# Nanobody design against a Pedobacter HTH LytTR-type protein

The target is an HTH LytTR-type domain-containing protein from Pedobacter.

Target sequence: MRNPKFFHPVINLQDMKPIEGLDIPGPRFKRRFLVTFREKLIPVCEAEIGAFCIDDKALYLHTMGHRQYVIAYTLDQLETLLDPELFFRANRQSIIAYHAIKELEYYDERKLKVILKCEGPAEVIVSKARAQVLIAWLENQYN

Starting nanobody, numbered sequentially along the chain: EVQLVESGGGLVQAGGSLRLSCVASGIDGSRGVYAWYRQPPGNERDWVATIAGRRTKYADSVKGRFTVSRDNAKNTLYLQMNSLEPEDTATYYCWDNFHEIWGQGTLVTVSS

Co-folded model of the target and the binder:
């Protein structure tokens, strides 16, 4: 006997909007993504995310587990969804997670190169202006 | 379109106080990472303070004297500057880290 037809609920990212009308201090942030890979829906939680990076006009979610997924977001959309205490816009191509940063190296006299704990974008270069903010931001994070 | 407009600068005597404002338009100023910078006359811009969510960090030269805060209802970031010294004389800039945008700056002059 063959399997019955699968019921695939349609998951619309627009249906993940914050609940309106709640008077809760502080903004709500997206803590989970549901990504598609080889006919599977895979939940990815905030702690598993190492970076988001644009490569060849696609936006990749890079995990701490050395996997990557194409997702249907822009970096501008992600900025409005992600917790700024946990995620930092490193340059025009990438957003990095606090927990994914291994070390910072000097790159030229005024820029920084970010070395990630995970496989992420090939190179994360942070401009002079962002570099000073990145250093301050790292000292303000939870551990 | 994202814009940042600083205001509240002026002339103040040493020991005095000022509050600077940075009004953000085209964005929700409660999200993202923002900073204050200052540029003393004839010098480079220097980092002053950063705010990300509820977390703040200050340069050593201003710790205990300056406080950054935000009013989400007005989409406005503030820099409260107390116990001002002549060395605090500079043009103060608001910085949006996500969009890589500066405001036009507001001049603070501290006289002895």
């Amino acid at each position: 006997m063959r399997n019955p037809k699968f019921f695939h609920p349609v998951i619309n990212l627009q249906d993940m909007k914050p609940i309106e009308g709640l008077d809760i201090p502080g903004p709500r942030f997206k803590r989970r993504f549901l990504v598609t890979f080889r006919e599977k829906l895979i939940p990815v939680c905030e702690a598993e995310i190492g970076a988001f990076c644009i490569d060849d006009k696609a936006l990749y979610l890079h995990t701490m587990g050395h996997r990557q997924y194409v997702i249907a977001y822009t970096l501008d959309q992600l900025e409005t969804l992600l917790d700024p205490e946990l995620f930092f816009r490193a340059n025009r191509q990438s957003i990095i997670a606090y927990h994914a940063i291994k070390e910072l190296e000097y790159y030229d006299e005024r820029k920084l190169k970010v070395i990630l704990k995970c496989e992420g974008p090939a190179e994360v270069i942070v401009s002079k202006a962002r570099a000073q903010v990145l250093i301050a931001w790292l000292e303000n994070q939870y551990n | 379109e994202v814009q940042l407009v600083e205001s509240g600068g002026g002339l103040v005597q040493a020991g005095g106080s000022l509050r600077l404002s940075c009004v953000a338009s085209g964005i929700d100023g409660s999200r993202g990472v923002y900073a204050w910078y200052r540029q003393p006359p004839g010098n480079e811009r220097d980092w002053v303070a950063t705010i990300a969510g509820r977390r703040t960090k200050y340069a050593d030269s201003v710790k205990g004297r300056f406080t950054v805060s935000r009013d989400n209802a007005k989409n406005t970031l503030y820099l409260q500057m107390n116990s001002l010294e002549p060395e605090d004389t500079a043009t103060y800039y608001c910085w949006d880290n996500f969009h890589e945008i500066w405001g036009q700056g507001t001049l603070v002059t501290v006289s002895s």

All structures and effects on binding described here are computed by a model rather than measured.

## Round 1: R31Y

R31, in the binder's CDR1, rests against target T80 and hydrogen-bonds to its backbone. Changing it to tyrosine is predicted to be highly damaging. The model cannot place the variant reliably, perhaps because a rigid ring cannot reproduce arginine's flexible reach to the backbone.

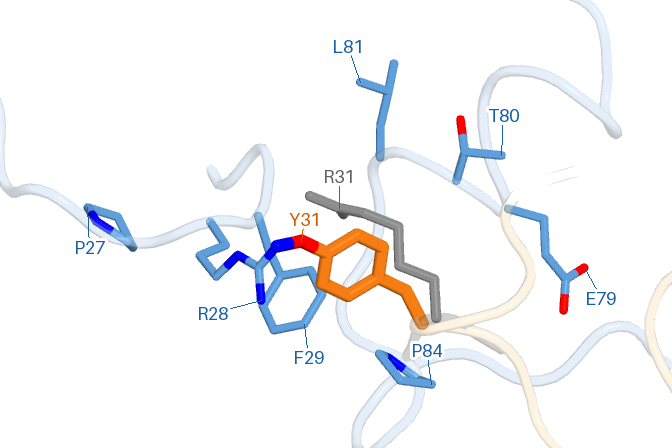
R31Y near target R28, F29 and T80, with the old side chain in gray, the new one in orange and target residues in blue. The close-ups each come from a single predicted structure, whose polar contacts are dashed; the description keeps to bonds found in a majority of the models.

## Round 2: E100Q

In CDR3, binder E100 forms salt bridges with target R92 and R130. The glutamine variant is far less likely to bind, by the model, and has no dependable pose. Glutamine keeps the shape but removes the charge, which suggests that these arginines need an acidic partner.

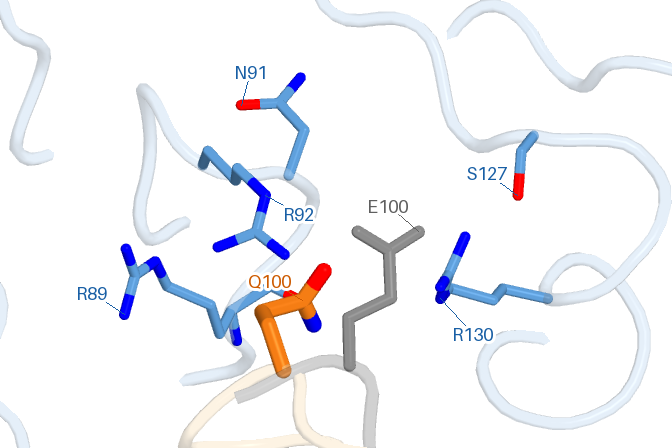
E100Q near target R92, S127 and R130.

## Round 3: A52L

Binder A52, in CDR2, only grazes target P84, E85 and W137. Leucine here gives a much poorer predicted binder. Its placement is uncertain, but the likely problem is too little room for a larger side chain.

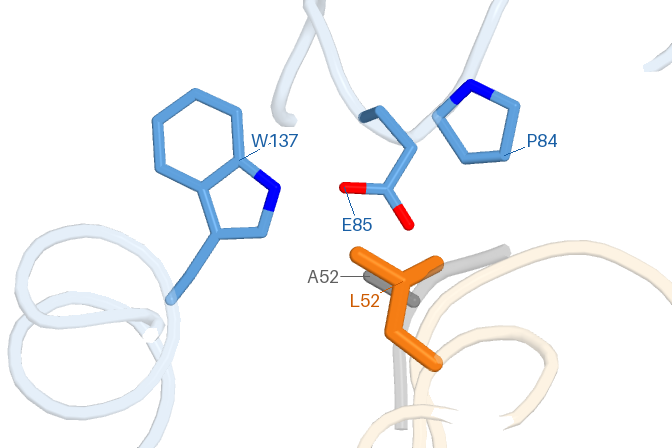
A52L near target P84, E85 and W137.

## Round 4: F98H

F98, in the binder's CDR3, lies against target L75, D76, E79 and R89, while its backbone hydrogen-bonds to target R130. The histidine variant is predicted to bind more tightly and becomes the best design so far.

H98 gives up the L75 contact, keeps the others and adds hydrogen bonds to target D76 and R89. Binder A52 also settles against target P84. This largely charged patch probably accommodates a smaller, polar ring more easily than a hydrophobic one.

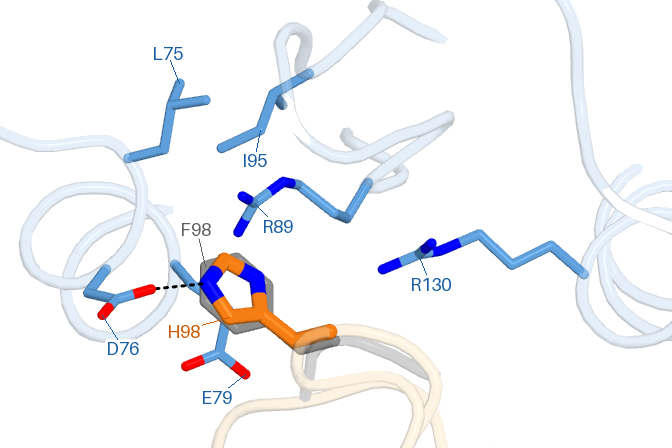
F98H near target L75, D76, E79 and R89.

## Round 5: A35P, R55K, E100Y

Binder A35 (CDR1) brushes target V133, R55 (CDR2) forms a salt bridge with target E85, and E100 (CDR3) bonds to target S127 and R130. Together, the changes are far inferior by the score, and no reliable complex emerges. Losing the E100 charge could suffice, as round 2 suggests, but proline may also distort the binder's strand.

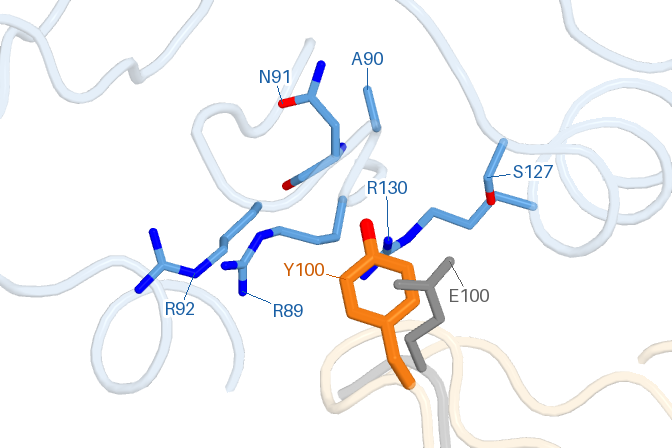
E100Y near target R92, S127 and R130, with the variant overlaid on the earlier design's pose.

## Round 6: T50V, T56I, K57S

In the binder's CDR2, T50 lightly contacts target V133 and A136, and T56 grazes target Q141. K57 lies along target A136, E139 and Q141, forming a salt bridge with E139. The combination is predicted to be advantageous, and all three changes join H98 in the best design so far.

V50 sits snugly against target V133 and A136, while I56 remains peripheral. S57 trades the salt bridge for a hydrogen bond to the target's A136 backbone, and binder framework residue D46 gains one to target Q132. Valine plausibly suits this nonpolar helix face better than threonine, although no single change can be credited.

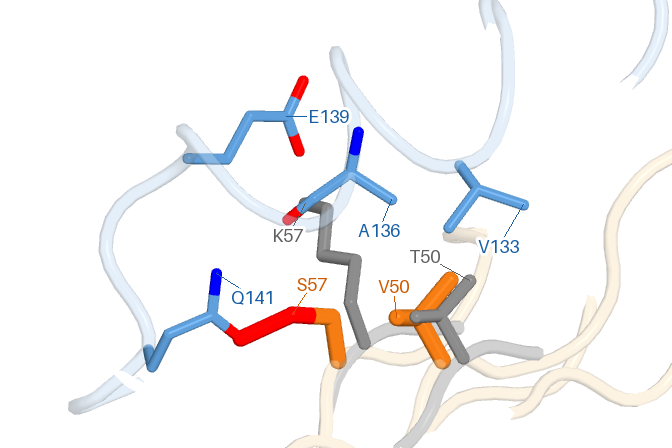
K57S and T50V near target V133, A136 and E139.

## Round 7: N97I

Binder N97, in CDR3, contacts target F88 and R130. Its side chain hydrogen-bonds to the target's R89 backbone, and its own backbone to R130. With isoleucine, the design is predicted to bind much more weakly.

I97 adds contact with target V133 but cannot bond to the R89 backbone. Neighboring binder H98 also loses its hold on target R89 and R130, though it gains a bond to E79. The asparagine amide probably positions the loop in a way that extra hydrophobic contact cannot replace.

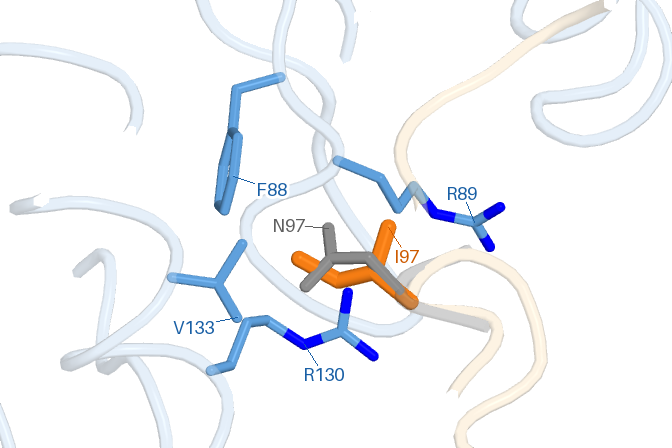
N97I near target F88, R89, R130 and V133.

## Round 8: R55S

In the best design so far, binder R55 of CDR2 leans on target E85. Serine is predicted to be tolerated, with no clear gain, and is not carried forward. S55 contacts target E85 and Y142 and hydrogen-bonds to the N140 backbone, which may offset the loss of the long, charged side chain.

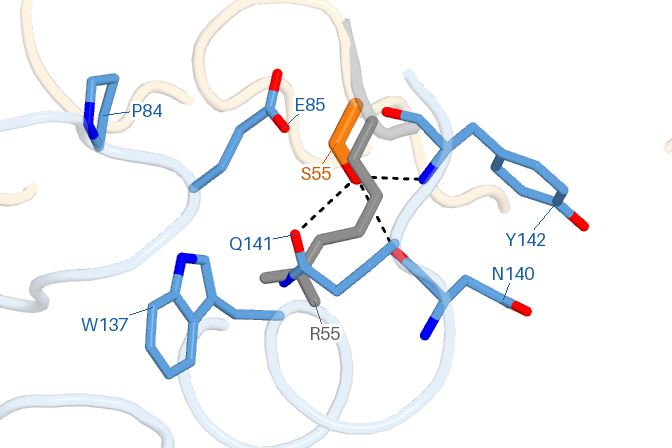
R55S near target E85, N140 and Y142.

## Round 9: S57N

Binder S57, in CDR2, touches target A136 and hydrogen-bonds to its backbone. The asparagine variant is about equally likely to bind, by the model, so serine stays. N57 keeps the bond and shifts its contact to target N140, while binder V50 loses touch with target V133. Either small polar residue seems able to serve here.

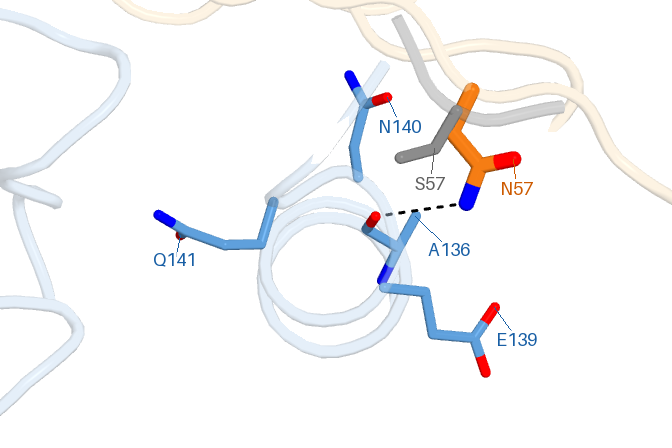
S57N near target A136 and N140.

## Round 10: A52R

Binder A52 now sits against target P84, and this round places arginine at that CDR2 position. The result is a far poorer predicted binder. R52 contacts target W137 and hydrogen-bonds to its backbone, but leaves P84. Since leucine also fares badly, size is the likely obstacle.

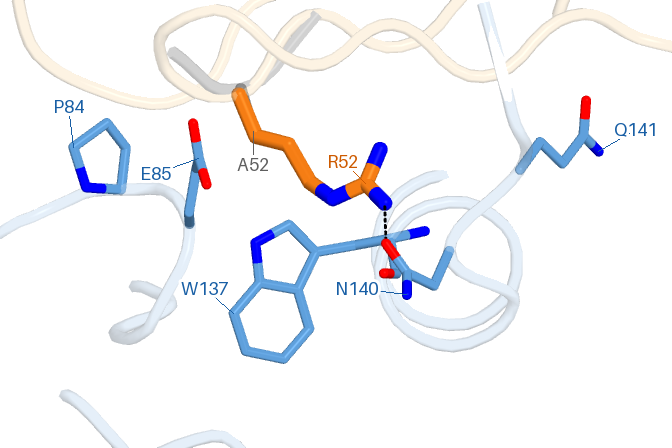
A52R near target P84, E85 and W137.

## Round 11: R31K, G32R, V33R

These changes span adjacent CDR1 residues. Binder R31 hydrogen-bonds to the backbones of target R28 and T80, G32 skims target E79 and P84, and V33 rests on target F88 and W137. The set is predicted to be severely damaging, and the model finds no convincing pose. Arginine may crowd the aromatic patch that valine occupies, but the individual effects cannot be separated.

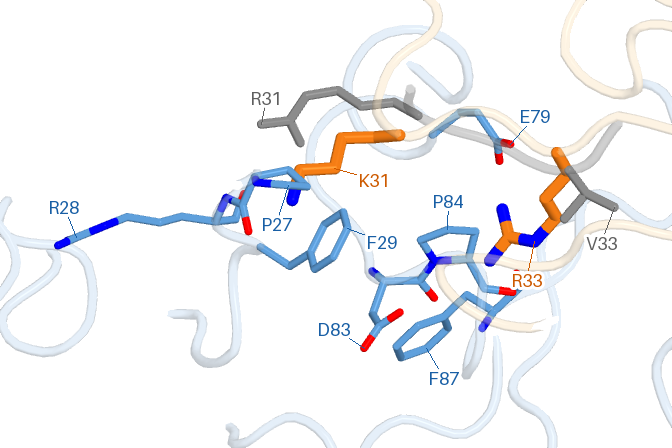
V33R and R31K near target R28, F29, E79 and P84, with the variant overlaid on the earlier design's pose.

## Round 12: H98R

Binder H98, in CDR3, hydrogen-bonds to target D76 and R89 and lies against E79. Arginine is inferior by the score, so histidine stays. R98 bonds to the target's D76 backbone and keeps the E79 and R130 contacts, but loses R89. Despite the nearby acids, a long, positive side chain may be awkward beside the target's own arginines.

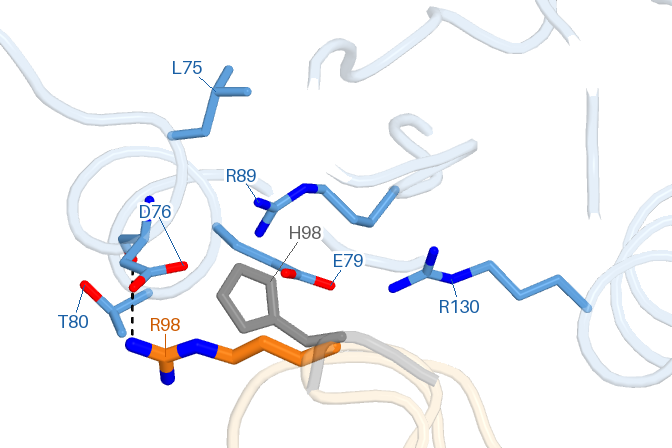
H98R near target D76, E79, R89 and R130.

## Round 13: R31K, G53E, R55I

Binder R31 (CDR1) bonds to the backbones of target R28 and T80. In CDR2, G53 lies just within reach of target P84 and E85, and R55 rests on E85. The variant is much less likely to bind, by the model.

K31 loses the backbone bonds and contacts target F29 instead. E53 forms a salt bridge with target R28 but also presses against acidic E85, while I55 touches target E85, W137 and N140. Elsewhere, binder V50 and N97 lose side-chain contact with target V133 and R130, respectively. The missing R31 bonds are a plausible cause, though lysine is never tested alone.

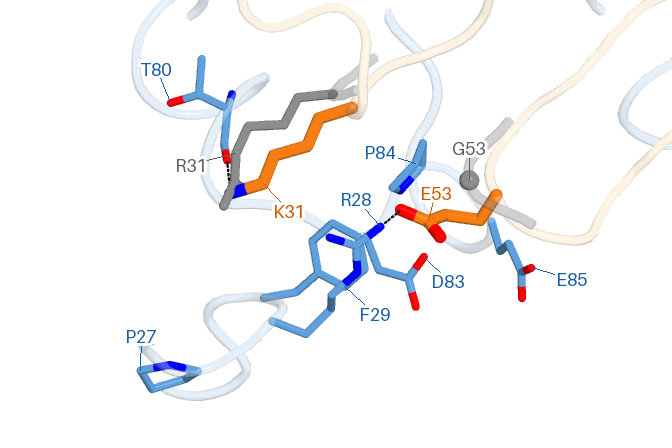
R31K and G53E near target R28, F29, T80 and E85.

## Round 14: H98G

Glycine removes the CDR3 side chain with which binder H98 contacts target D76, E79 and R89. The variant is predicted to bind more tightly, and G98 is carried into the best design so far.

G98 hydrogen-bonds through its backbone to both target R89 and R130. Given that histidine outperforms phenylalanine and arginine, and glycine outperforms histidine, a close backbone approach probably matters more here than side-chain contact.

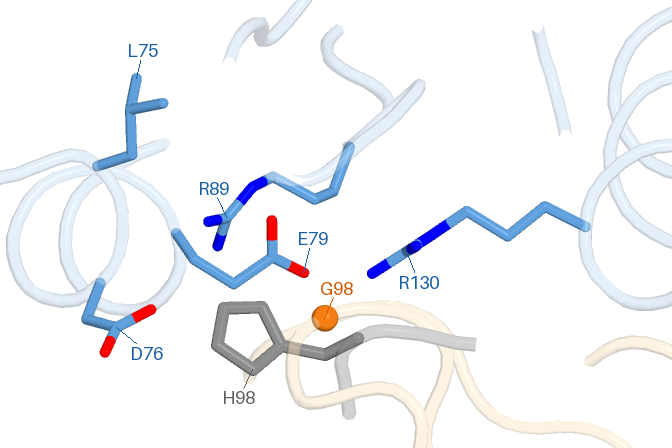
H98G near target D76, E79, R89 and R130.

## Round 15: S30E

Binder S30, in CDR1, makes only glancing contact with target P27. Glutamate leaves predicted binding essentially unchanged and is not kept. E30 finds no lasting partner, consistent with a position at the rim of the interface. Binder R55 loses a hydrogen bond to target N140 at no evident cost.

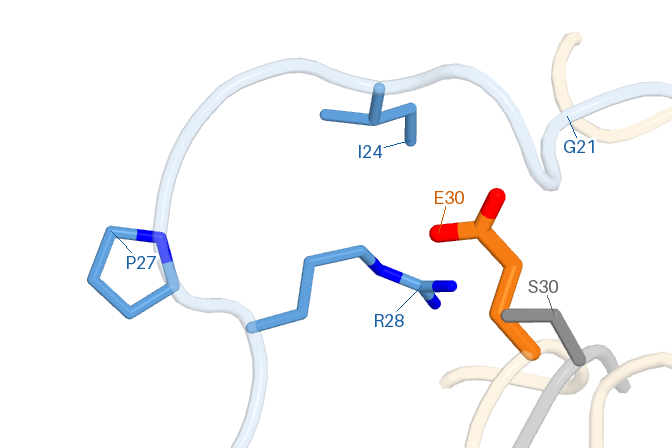
S30E near target P27 and R28.

## Round 16: G32K

In CDR1, binder G32 lightly touches target E79 and P84. With lysine, the design is a poorer predicted binder.

K32 forms a salt bridge with target E79, and binder E100 gains a bond to target S127. However, binder V33 loses contact with target P84 and F88, and G98 loses its bond to target R89. The added side chain appears to displace neighbors whose contacts are worth more than the new ones.

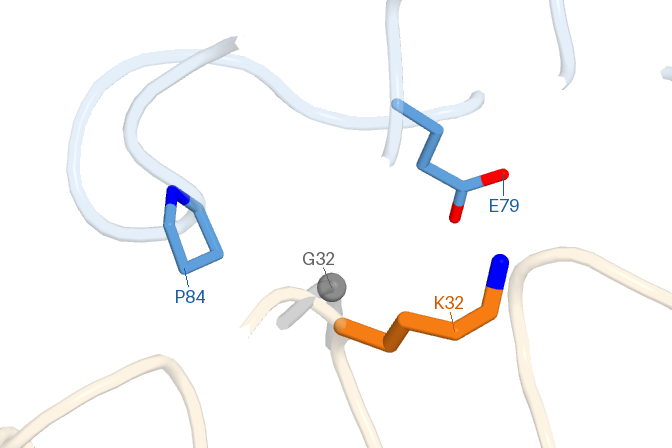
G32K near target E79 and P84.

## Round 17: V33D, I56F, G98P

Binder V33 (CDR1) nestles against target P84, F88 and W137, I56 (CDR2) grazes target Y142, and the G98 backbone (CDR3) bonds to target R89 and R130. The combined variant is far inferior by the score and cannot be positioned with confidence. Aspartate puts charge on a hydrophobic patch, and proline restricts the backbone and removes its hydrogen-bond donor. Either could contribute, and the role of F56 is unknown.

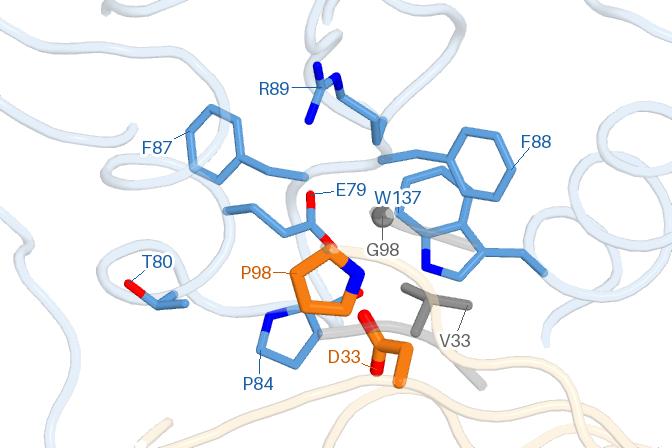
V33D and G98P near target P84, F88, R89 and W137, with the variant overlaid on the earlier design's pose.

## The resulting design

The best design overall comes from round 14 and differs from the start by T50V, T56I, K57S and F98G. It is a far better predicted binder, and its interface is modelled with confidence.

Final sequence: EVQLVESGGGLVQAGGSLRLSCVASGIDGSRGVYAWYRQPPGNERDWVAVIAGRRISYADSVKGRFTVSRDNAKNTLYLQMNSLEPEDTATYYCWDNGHEIWGQGTLVTVSS

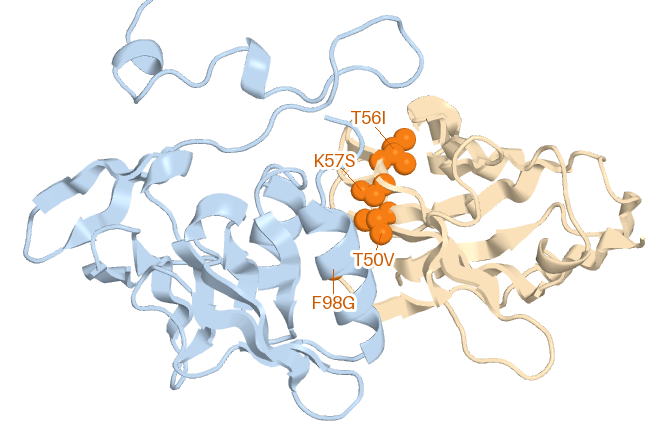
The whole final complex, with the target in pale blue, the binder in pale orange and side chains that differ from the start as orange spheres.

## What this target wants from a binder

The predictions favor a CDR3 that fits closely against the target's arginines: asparagine at binder position 97 to bond to the R89 backbone, glycine at 98 to bring its own backbone to R89 and R130, and glutamate at 100 to pair with R92 and R130. In CDR1, they favor R31 for reaching the target's R28 and T80 backbones.

Compact nonpolar residues appear to suit the hydrophobic surfaces, with binder V33 on target P84, F88 and W137, and V50 on target V133 and A136, although neither position is changed alone. A small polar residue serves at binder position 57, while positions 30 and 55 show some latitude. The binder's framework contacts, including Y37 and W47 on the helix around target Q132 and E44 with target R110 and K128, remain untested.

The predictions argue against enlarging binder G32 or A52, putting a bulky residue at 98, neutralizing E100 or making position 97 hydrophobic. A new salt bridge or added hydrophobic contact does not pay in these models when it comes at the cost of existing backbone hydrogen bonds.